Editing a helical minibinder against a DUF1579 protein

A leucine on a loop of the target, a DUF1579 domain-containing protein from Alphaproteobacteria, lay against two helices of a 68-residue minibinder in the starting model. All structures and binding outcomes here were computed, with no experimental affinity data behind them.

Target sequence: MIALGFLLLAAQPAPAQTLAPELQPLAFLVGSCWRTTMGNGHVTDTHCFTSMYGGRFVRDRHRLTGADYAGETIYRWDSGARQIRFDYYQSQGLIIRGTAAPAPQGLAFELSIPLADPPTQMRGTWTRDGDDAYVVSQEIRSGDSWRPVAERPRFVRVSAAPAD

Starting binder: MRERVQRALNRIKDEMAGFDDDDGGRWMQWYLDLKILYEMTDDEDLREEIEEQMEIALDKYREIERRR

The predicted pose of the binder on its target:
Amino acid sequence: MIALGFLLLAAQPAPAQTLAPELQPLAFLVGSCWRTTMGNGHVTDTHCFTSMYGGRFVRDRHRLTGADYAGETIYRWDSGARQIRFDYYQSQGLIIRGTAAPAPQGLAFELSIPLADPPTQMRGTWTRDGDDAYVVSQEIRSGDSWRPVAERPRFVRVSAAPAD
Amino acid sequence: MRERVQRALNRIKDEMAGFDDDDGGRWMQWYLDLKILYEMTDDEDLREEIEEQMEIALDKYREIERRR
């Protein structure tokens, strides 16, 4: 009687997650958790993307090794500005806001970080690397130029993400 | 730009020096902030100071994580 066990496993696929048309640029992320390592291999960062409220939002919840550093990003369509906007809330109280847009094979981001005065401007891309990975590239505004961040983390799909 | 980065670094150094809480997430936040500051300047002396503080913050984070 092994067939019933296999049917139960096969009968538990993650439900399809609805996503509004304007948020389709995020579709390749939704329904999965993605992981990279940093800090010379000593720190992992896991991001899980799910849709919310009939696909009107996307939530990215992430945590670094352990539970002490975590955060949550909410993506939405701003119909007035005709752009995808996001708000990031971090476990130690940091809040970051920015925008996302379609880019070749992924997404482009712009954001402002309250690190210096005036705030630090950043931009970046997430570029798909096949169906199961994406690579992050970032630049930081310095004077009149953009300086690349040396690290280019590669996030790999590691599991399904629970639906909201 | 150099002055902006120096002021932000000095603020972070003061915060780290006065911190006696065992919150690993706070040490990781400082580490990540310092990484950004490092990329904002070409000043080699400033970068060296930033790297020193990054090592302190990351080591503190990892130390706290090991005790769990």
């Amino acid at each position: 009687m092994i067939a019933l066990g296999f049917l139960l496993l096969a009968a538990q696929p993650a439900p399809a997650q609805t996503l509004a048309p304007e948020l389709q640029p995020l579709a390749f992320l939704v329904g999965s958790c993605w992981r990279t390592t940093m800090g010379n291999g000593h720190v992992t960062d896991t991001h899980c993307f799910t849709s919310m409220y009939g696909g009107r939002f996307v939530r990215d919840r992430h945590r670094l090794t352990g539970a002490d550093y975590a955060g949550e990003t909410i993506y939405r369509w701003d119909s007035g500005a005709r752009q995808i906007r996001f708000d990031y809330y971090q476990s130690q109280g940091l809040i970051i806001r920015g925008t996302a847009a379609p880019a070749p094979q992924g997404l482009a981001f712009e954001l402002s970080i309250p690190l210096a005065d005036p705030p630090t401007q950043m931009r970046g891309t997430w570029t798909r690397d096949g169906d199961d990975a994406y690579v992050v590239s970032q630049e930081i505004r310095s004077g009149d130029s953009w300086r690349p961040v040396a690290e280019r983390p590669r996030f790999v799909r590691v599991s399904a993400a629970p639906a909201d | 730009m150099r002055e902006r980065v120096q002021r932000a670094l000095n603020r972070i150094k003061d915060e780290m020096a006065g911190f006696d809480d065992d919150d690993g997430g706070r040490w990781m936040q400082w580490y990540l902030d310092l990484k950004i500051l490092y990329e904002m300047t070409d000043d080699e002396d400033l970068r060296e100071e930033i790297e020193e503080q990054m090592e302190i913050a990351l080591d503190k984070y990892r130390e706290i994580e090991r005790r769990r």

That leucine, Leu115, met binder Asp33, Ile36 and Leu37 on helix 2, while Arg11 on helix 1 hydrogen-bonded to its backbone. Helix 2 also covered target Leu64, Tyr69 and Ile140, and helix 3 ran past target His42 and Gly66. Each round was compared with the current lead, initially this design.

In round 1, Q29L and L37Y left a much weaker predicted binder and were dropped. On helix 2, Gln29 had rested on target Tyr69, and Leu37 on target Leu115. The variant could not be placed reliably, so its contacts were unknown. Losing a polar amide or crowding the leucine with a ring could each have been responsible.

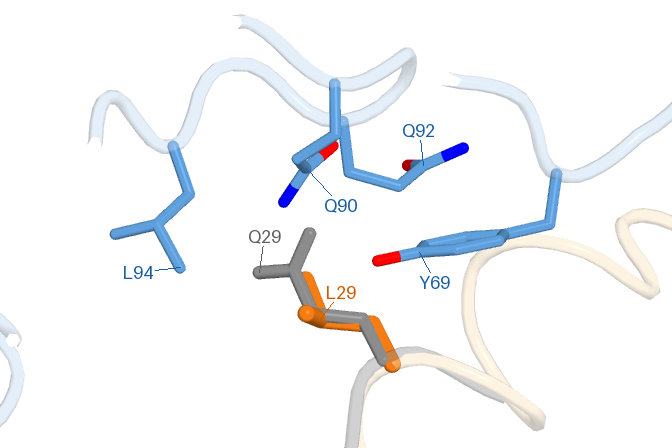
Q29L near target Tyr69, Gln90, Gln92 and Leu94, with the old side chain gray, the new one orange and target residues blue. Dashes in these pictures mark polar contacts in a single prediction; the description keeps to bonds found in a majority of the models.

In round 2, L37K and L58R sharply lowered predicted affinity from the current lead's baseline and were discarded. Binder Leu58, on helix 3, had only grazed target Val43. No dependable pose emerged, but both edits put charge where a leucine had faced a hydrophobic target residue, which is usually costly.

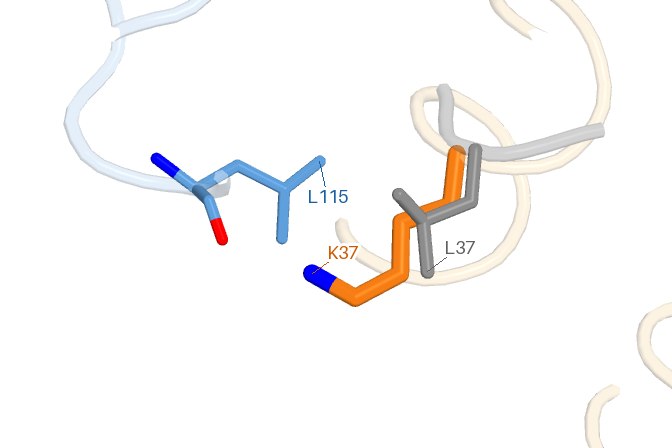
L37K beside target Leu115, with the variant laid onto the earlier pose.

A first look at round 3, R26Q and I36F, suggested serious harm to predicted binding, and neither was kept. The binder shifted: on helix 2, position 26 traded target Gln92 for a hydrogen bond to Arg147, and position 36 left target Leu115 for Met38. The phenyl ring may not have fitted where isoleucine had, so the new contacts probably reflected displacement.

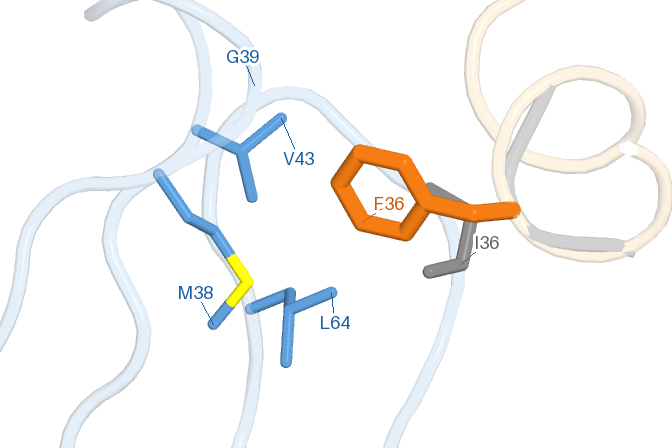
I36F near target Met38, Gly39, Val43 and Leu64, with the old binder laid onto the new pose.

For round 4, R7K and I36H, the computed verdict was much worse, and the current lead stayed. Binder Arg7, on helix 1, had scarcely reached target Asp117, whereas Ile36 had sat against target Leu115. The variant had no trustworthy pose. As with phenylalanine, a flat ring seemed a poor substitute for isoleucine, and histidine was polar besides.

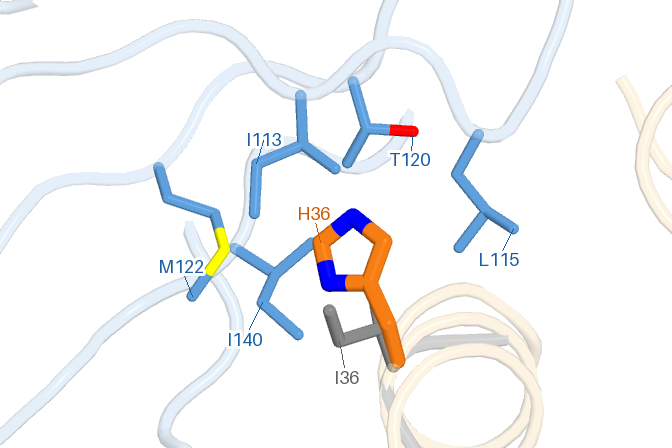
I36H near target Ile113, Leu115 and Ile140, with the variant laid onto the earlier pose.

In round 5, R11M and D33Y kept predicted binding about steady and were not adopted. Binder Met11 gave up the hydrogen bond to the target Leu115 backbone and found no lasting partner. Binder Tyr33 still touched Leu115 and also reached target Leu94. Added hydrophobic contact may have offset the lost bond, or both may have mattered little.

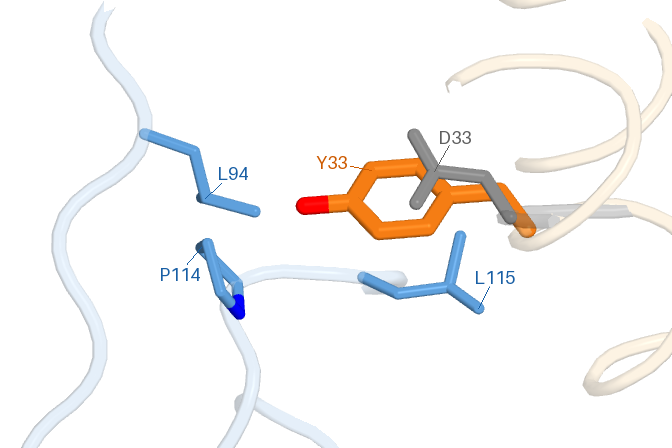
D33Y beside target Leu94, Pro114 and Leu115.

Round 6, R11M with G24K, gave reason to expect far weaker binding and was set aside. Met11 again lacked a partner. At the start of helix 2, Gly24 had just brushed target Asp68, and Lys24 lay against it without forming a salt bridge. Since R11M had been tolerated in round 5, suspicion fell on the long lysine, although Tyr33 might have compensated there.

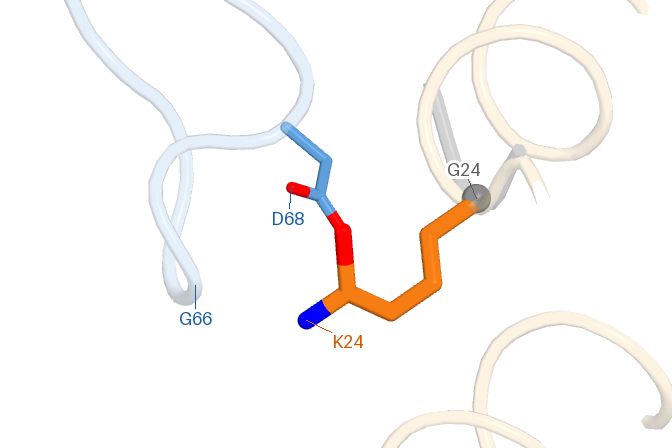
G24K beside target Gly66 and Asp68.

In round 7, Q29F and E65Q left a binder predicted to be much weaker, so both were dropped. Binder Phe29 spread from target Tyr69 onto Gln90, Gln92 and Leu94. On helix 3, Gln65 removed a negative charge near target Asp68 and hydrogen-bonded to the target Thr65 backbone. These apparent gains did not explain the result, though both hydrophobic replacements for Gln29 had now appeared in poorer variants.

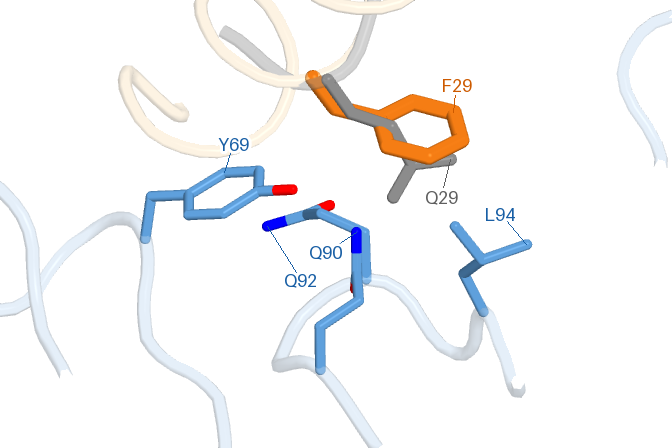
Q29F among target Tyr69, Gln90, Gln92 and Leu94.

Against the same baseline, round 8's E39Y and L58F raised predicted affinity, and this variant became the current lead. On helix 2, Glu39 had laid a charged side chain on target Ile140 and Val149. Tyr39 kept those contacts, added target Arg147 and Pro148, and made a hydrogen bond to the Ala150 backbone in place of the backbone bond to Arg147. Binder Phe58 settled against target His42 and Val43, where leucine had hardly reached. Both rings plausibly covered nonpolar surface better, but their contributions could not be separated. Binder Arg26 and Gln29 also gained hydrogen bonds to target Gln92 and Gln90, respectively.

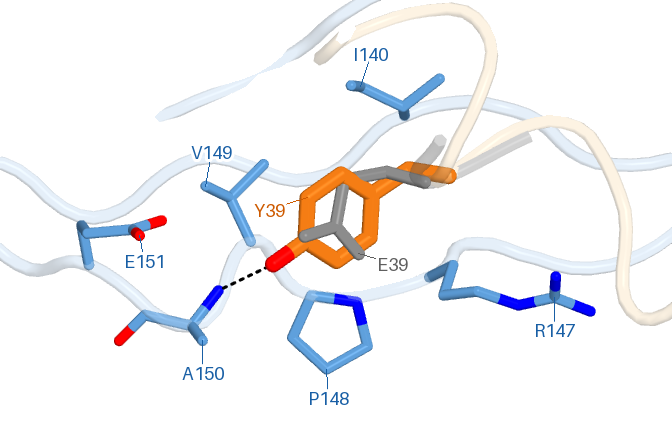
E39Y beside target Ile140, Arg147, Pro148, Val149 and Ala150.

At a glance, round 9's G24S and R26K seemed neutral for predicted binding, and the current lead was unchanged. Binder Ser24 hydrogen-bonded to the target Asp68 backbone. Binder Lys26 stayed against target Gln92 but lost arginine's hydrogen bond to it. The gain and loss may have cancelled.

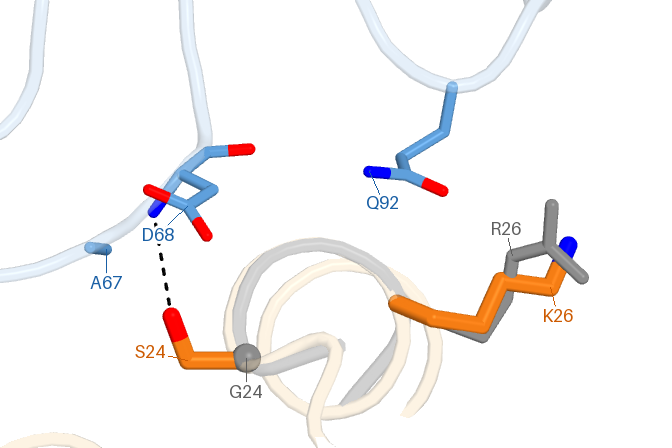
R26K and G24S near target Ala67, Asp68 and Gln92.

In a word, round 10's M28F and T41Q were neutral in the prediction, and neither was retained. On helix 2, Phe28 covered target Leu64 and Tyr69 just as methionine had, suggesting that either hydrophobe would serve. In the loop after that helix, Gln41 only skimmed target Ser142 and Arg147. Thr41's backbone bond to Arg147 disappeared, but binder Tyr39 picked one up.

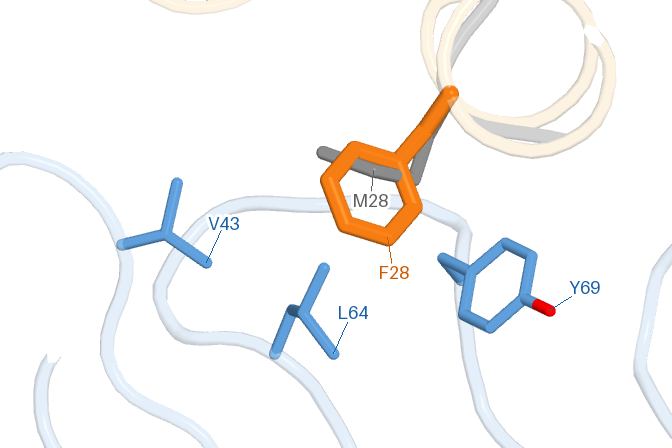
M28F beside target Val43, Leu64 and Tyr69.

In round 11, I12L and R68K held computed binding roughly level and were not carried forward. On helix 1, Leu12 made fuller contact with target Leu115 than isoleucine had, to no evident benefit. The binder's terminal Lys68 preserved arginine's salt bridge with target Asp68, as a like-for-like charge swap often does.

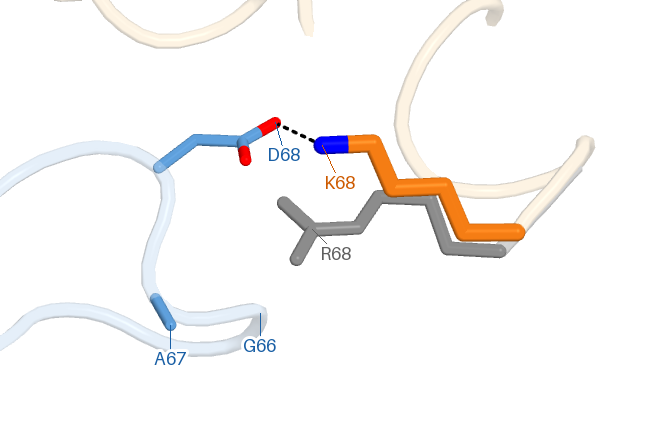
R68K near target Gly66, Ala67 and Asp68.

With M28I and Y61L, in round 12, binding was expected to be far weaker, and the current lead stood. Binder Met28 had covered target Leu64 and Tyr69, and Tyr61 on helix 3 had hydrogen-bonded to the target Thr65 backbone. Without a credible pose, the cause stayed uncertain. Isoleucine branches close to the backbone and may have fitted position 28 less well than methionine or phenylalanine.

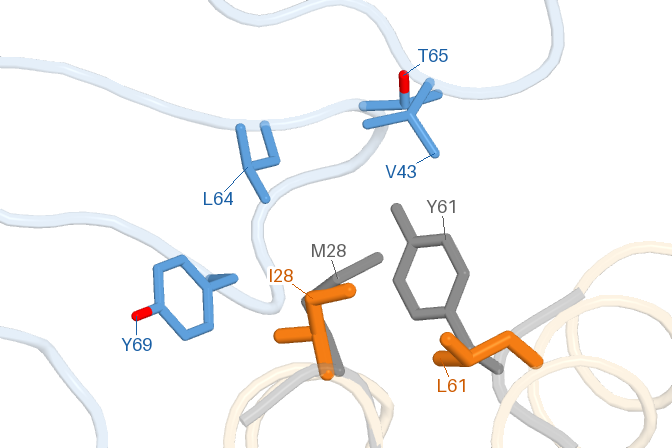
M28I and Y61L near target Val43, Leu64, Thr65 and Tyr69, with the variant laid onto the earlier pose.

In round 13, G24T and R26L left an about equally good predicted binder and were not taken up. Like serine, binder Thr24 bonded to the target Asp68 backbone, and it also touched target Ala67. Binder Leu26 leaned on target Gln92 without a hydrogen bond, again suggesting that this bond was dispensable, at least with a hydroxyl at position 24.

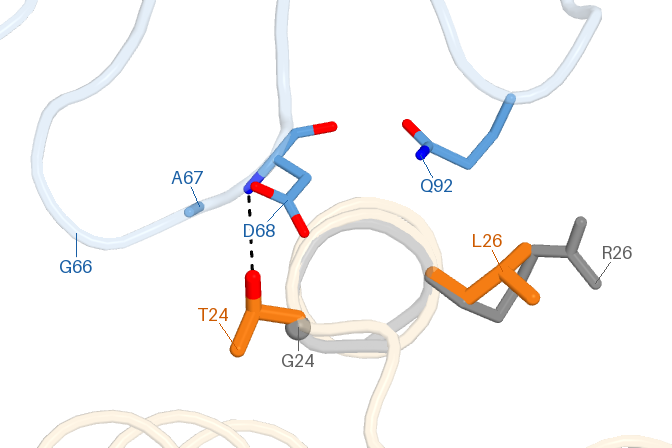
G24T and R26L near target Gly66, Ala67, Asp68 and Gln92.

In round 14, G24S and Y61V raised predicted affinity above the baseline, and both entered the current lead. Binder Ser24 again bonded to the target Asp68 backbone. Binder Val61 gave up tyrosine's bond to target Thr65 and nestled against target Ala67. Binder Met28 now reached Ala67 too, while Phe58 reached target Gly39. The compact valine may have let the helices sit closer. G24S had brought no gain alongside R26K, which pointed toward valine or the combination, but neither edit was tested alone. The result also implied that losing Tyr61's bond was not enough to explain round 12.

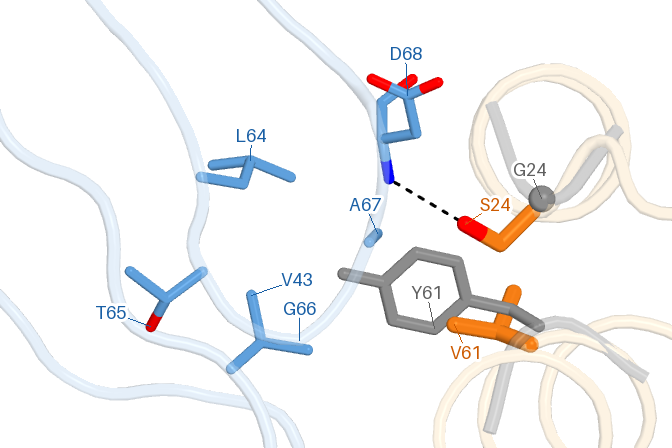
Y61V and G24S near target Thr65, Gly66, Ala67 and Asp68.

On first reading, round 15's R7K and R62K looked neutral for modelled binding, and they were left out. Binder Lys7 lost a marginal contact with target Asp117, and Lys62 on helix 3 lay against target His42 as arginine had. Tolerance of R7K here made I36H the likelier culprit in round 4.

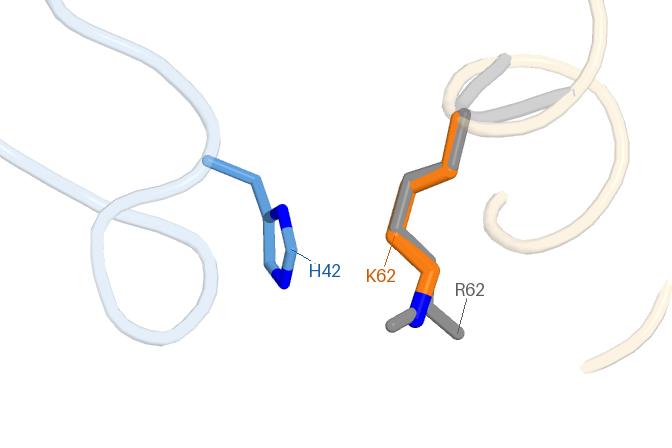
R62K beside target His42.

Summed up in a word, round 16's M28F and D33N were predicted to be neutral, leaving the current lead in place. Binder Phe28 matched methionine's contacts with target Leu64, Ala67 and Tyr69. Binder Asn33 touched target Leu115 as aspartate had, so the charge there appeared unnecessary.

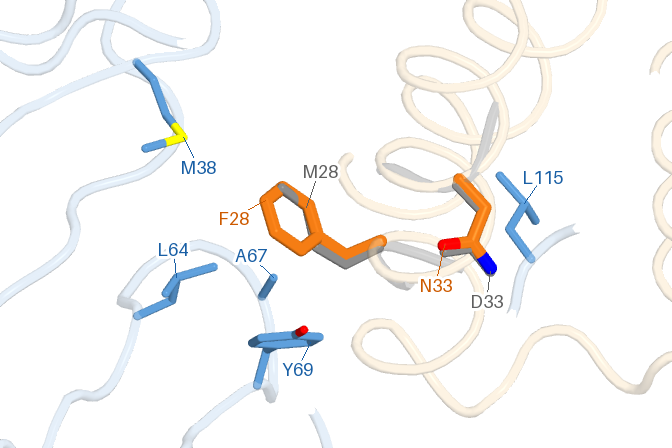
M28F and D33N near target Leu64, Ala67, Tyr69 and Leu115.

In round 17, I12L and M28F kept predicted binding essentially steady and were not adopted. Binder Leu12 again drew closer to target Leu115, and Phe28 covered the same patch as methionine. Edits that had each appeared in neutral pairs were also neutral together.

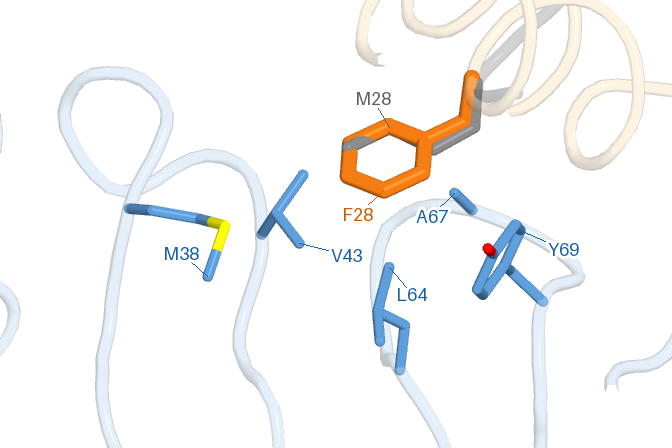
M28F near target Met38, Val43, Leu64, Ala67 and Tyr69.

The best design overall was that of round 14, carrying G24S, E39Y, L58F and Y61V. It had a confidently modelled interface and was predicted to bind better than the starting binder.

Final binder: MRERVQRALNRIKDEMAGFDDDDSGRWMQWYLDLKILYYMTDDEDLREEIEEQMEIAFDKVREIERRR

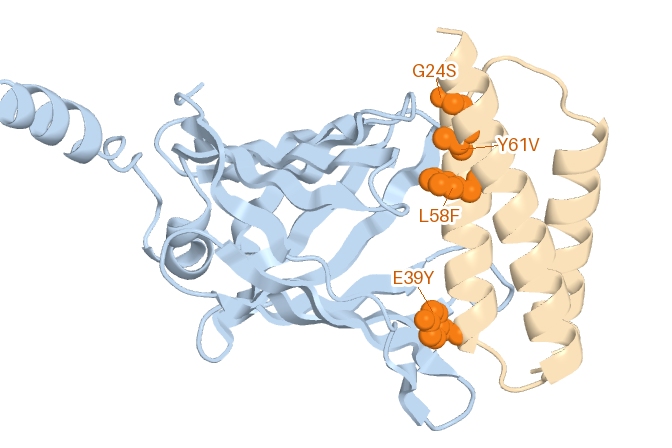
The whole final complex, with the target pale blue, the binder pale orange and side chains that differ from the start as orange spheres.

For this target, the predictions favored a hydrophobic helix 2 face with a few polar partners, though every inference came from paired edits. They favored keeping binder Ile36 and Leu37 against target Leu115, methionine or phenylalanine at binder position 28 over target Leu64 and Tyr69, and binder Gln29 to hydrogen-bond with target Tyr69 and Gln90. The gains came with binder Tyr39 on target Ile140, Pro148 and Val149 together with Phe58 at target His42 and Val43, and with small Ser24 and Val61 beside the target's Ala67–Asp68 loop. Binder salt bridges from Lys35 to target Glu151 and from Asp42 to target Arg147 persisted but were never tested.

Binder positions 7, 12, 33, 62 and 68 tolerated conservative swaps in the models. The predictions counseled against rings at 36, tyrosine or lysine at 37, leucine or phenylalanine at 29, lysine at 24, arginine at 58, and isoleucine at 28 paired with leucine at 61. They favored side chains whose size and polarity suited the local surface, since added contacts alone often brought no predicted gain.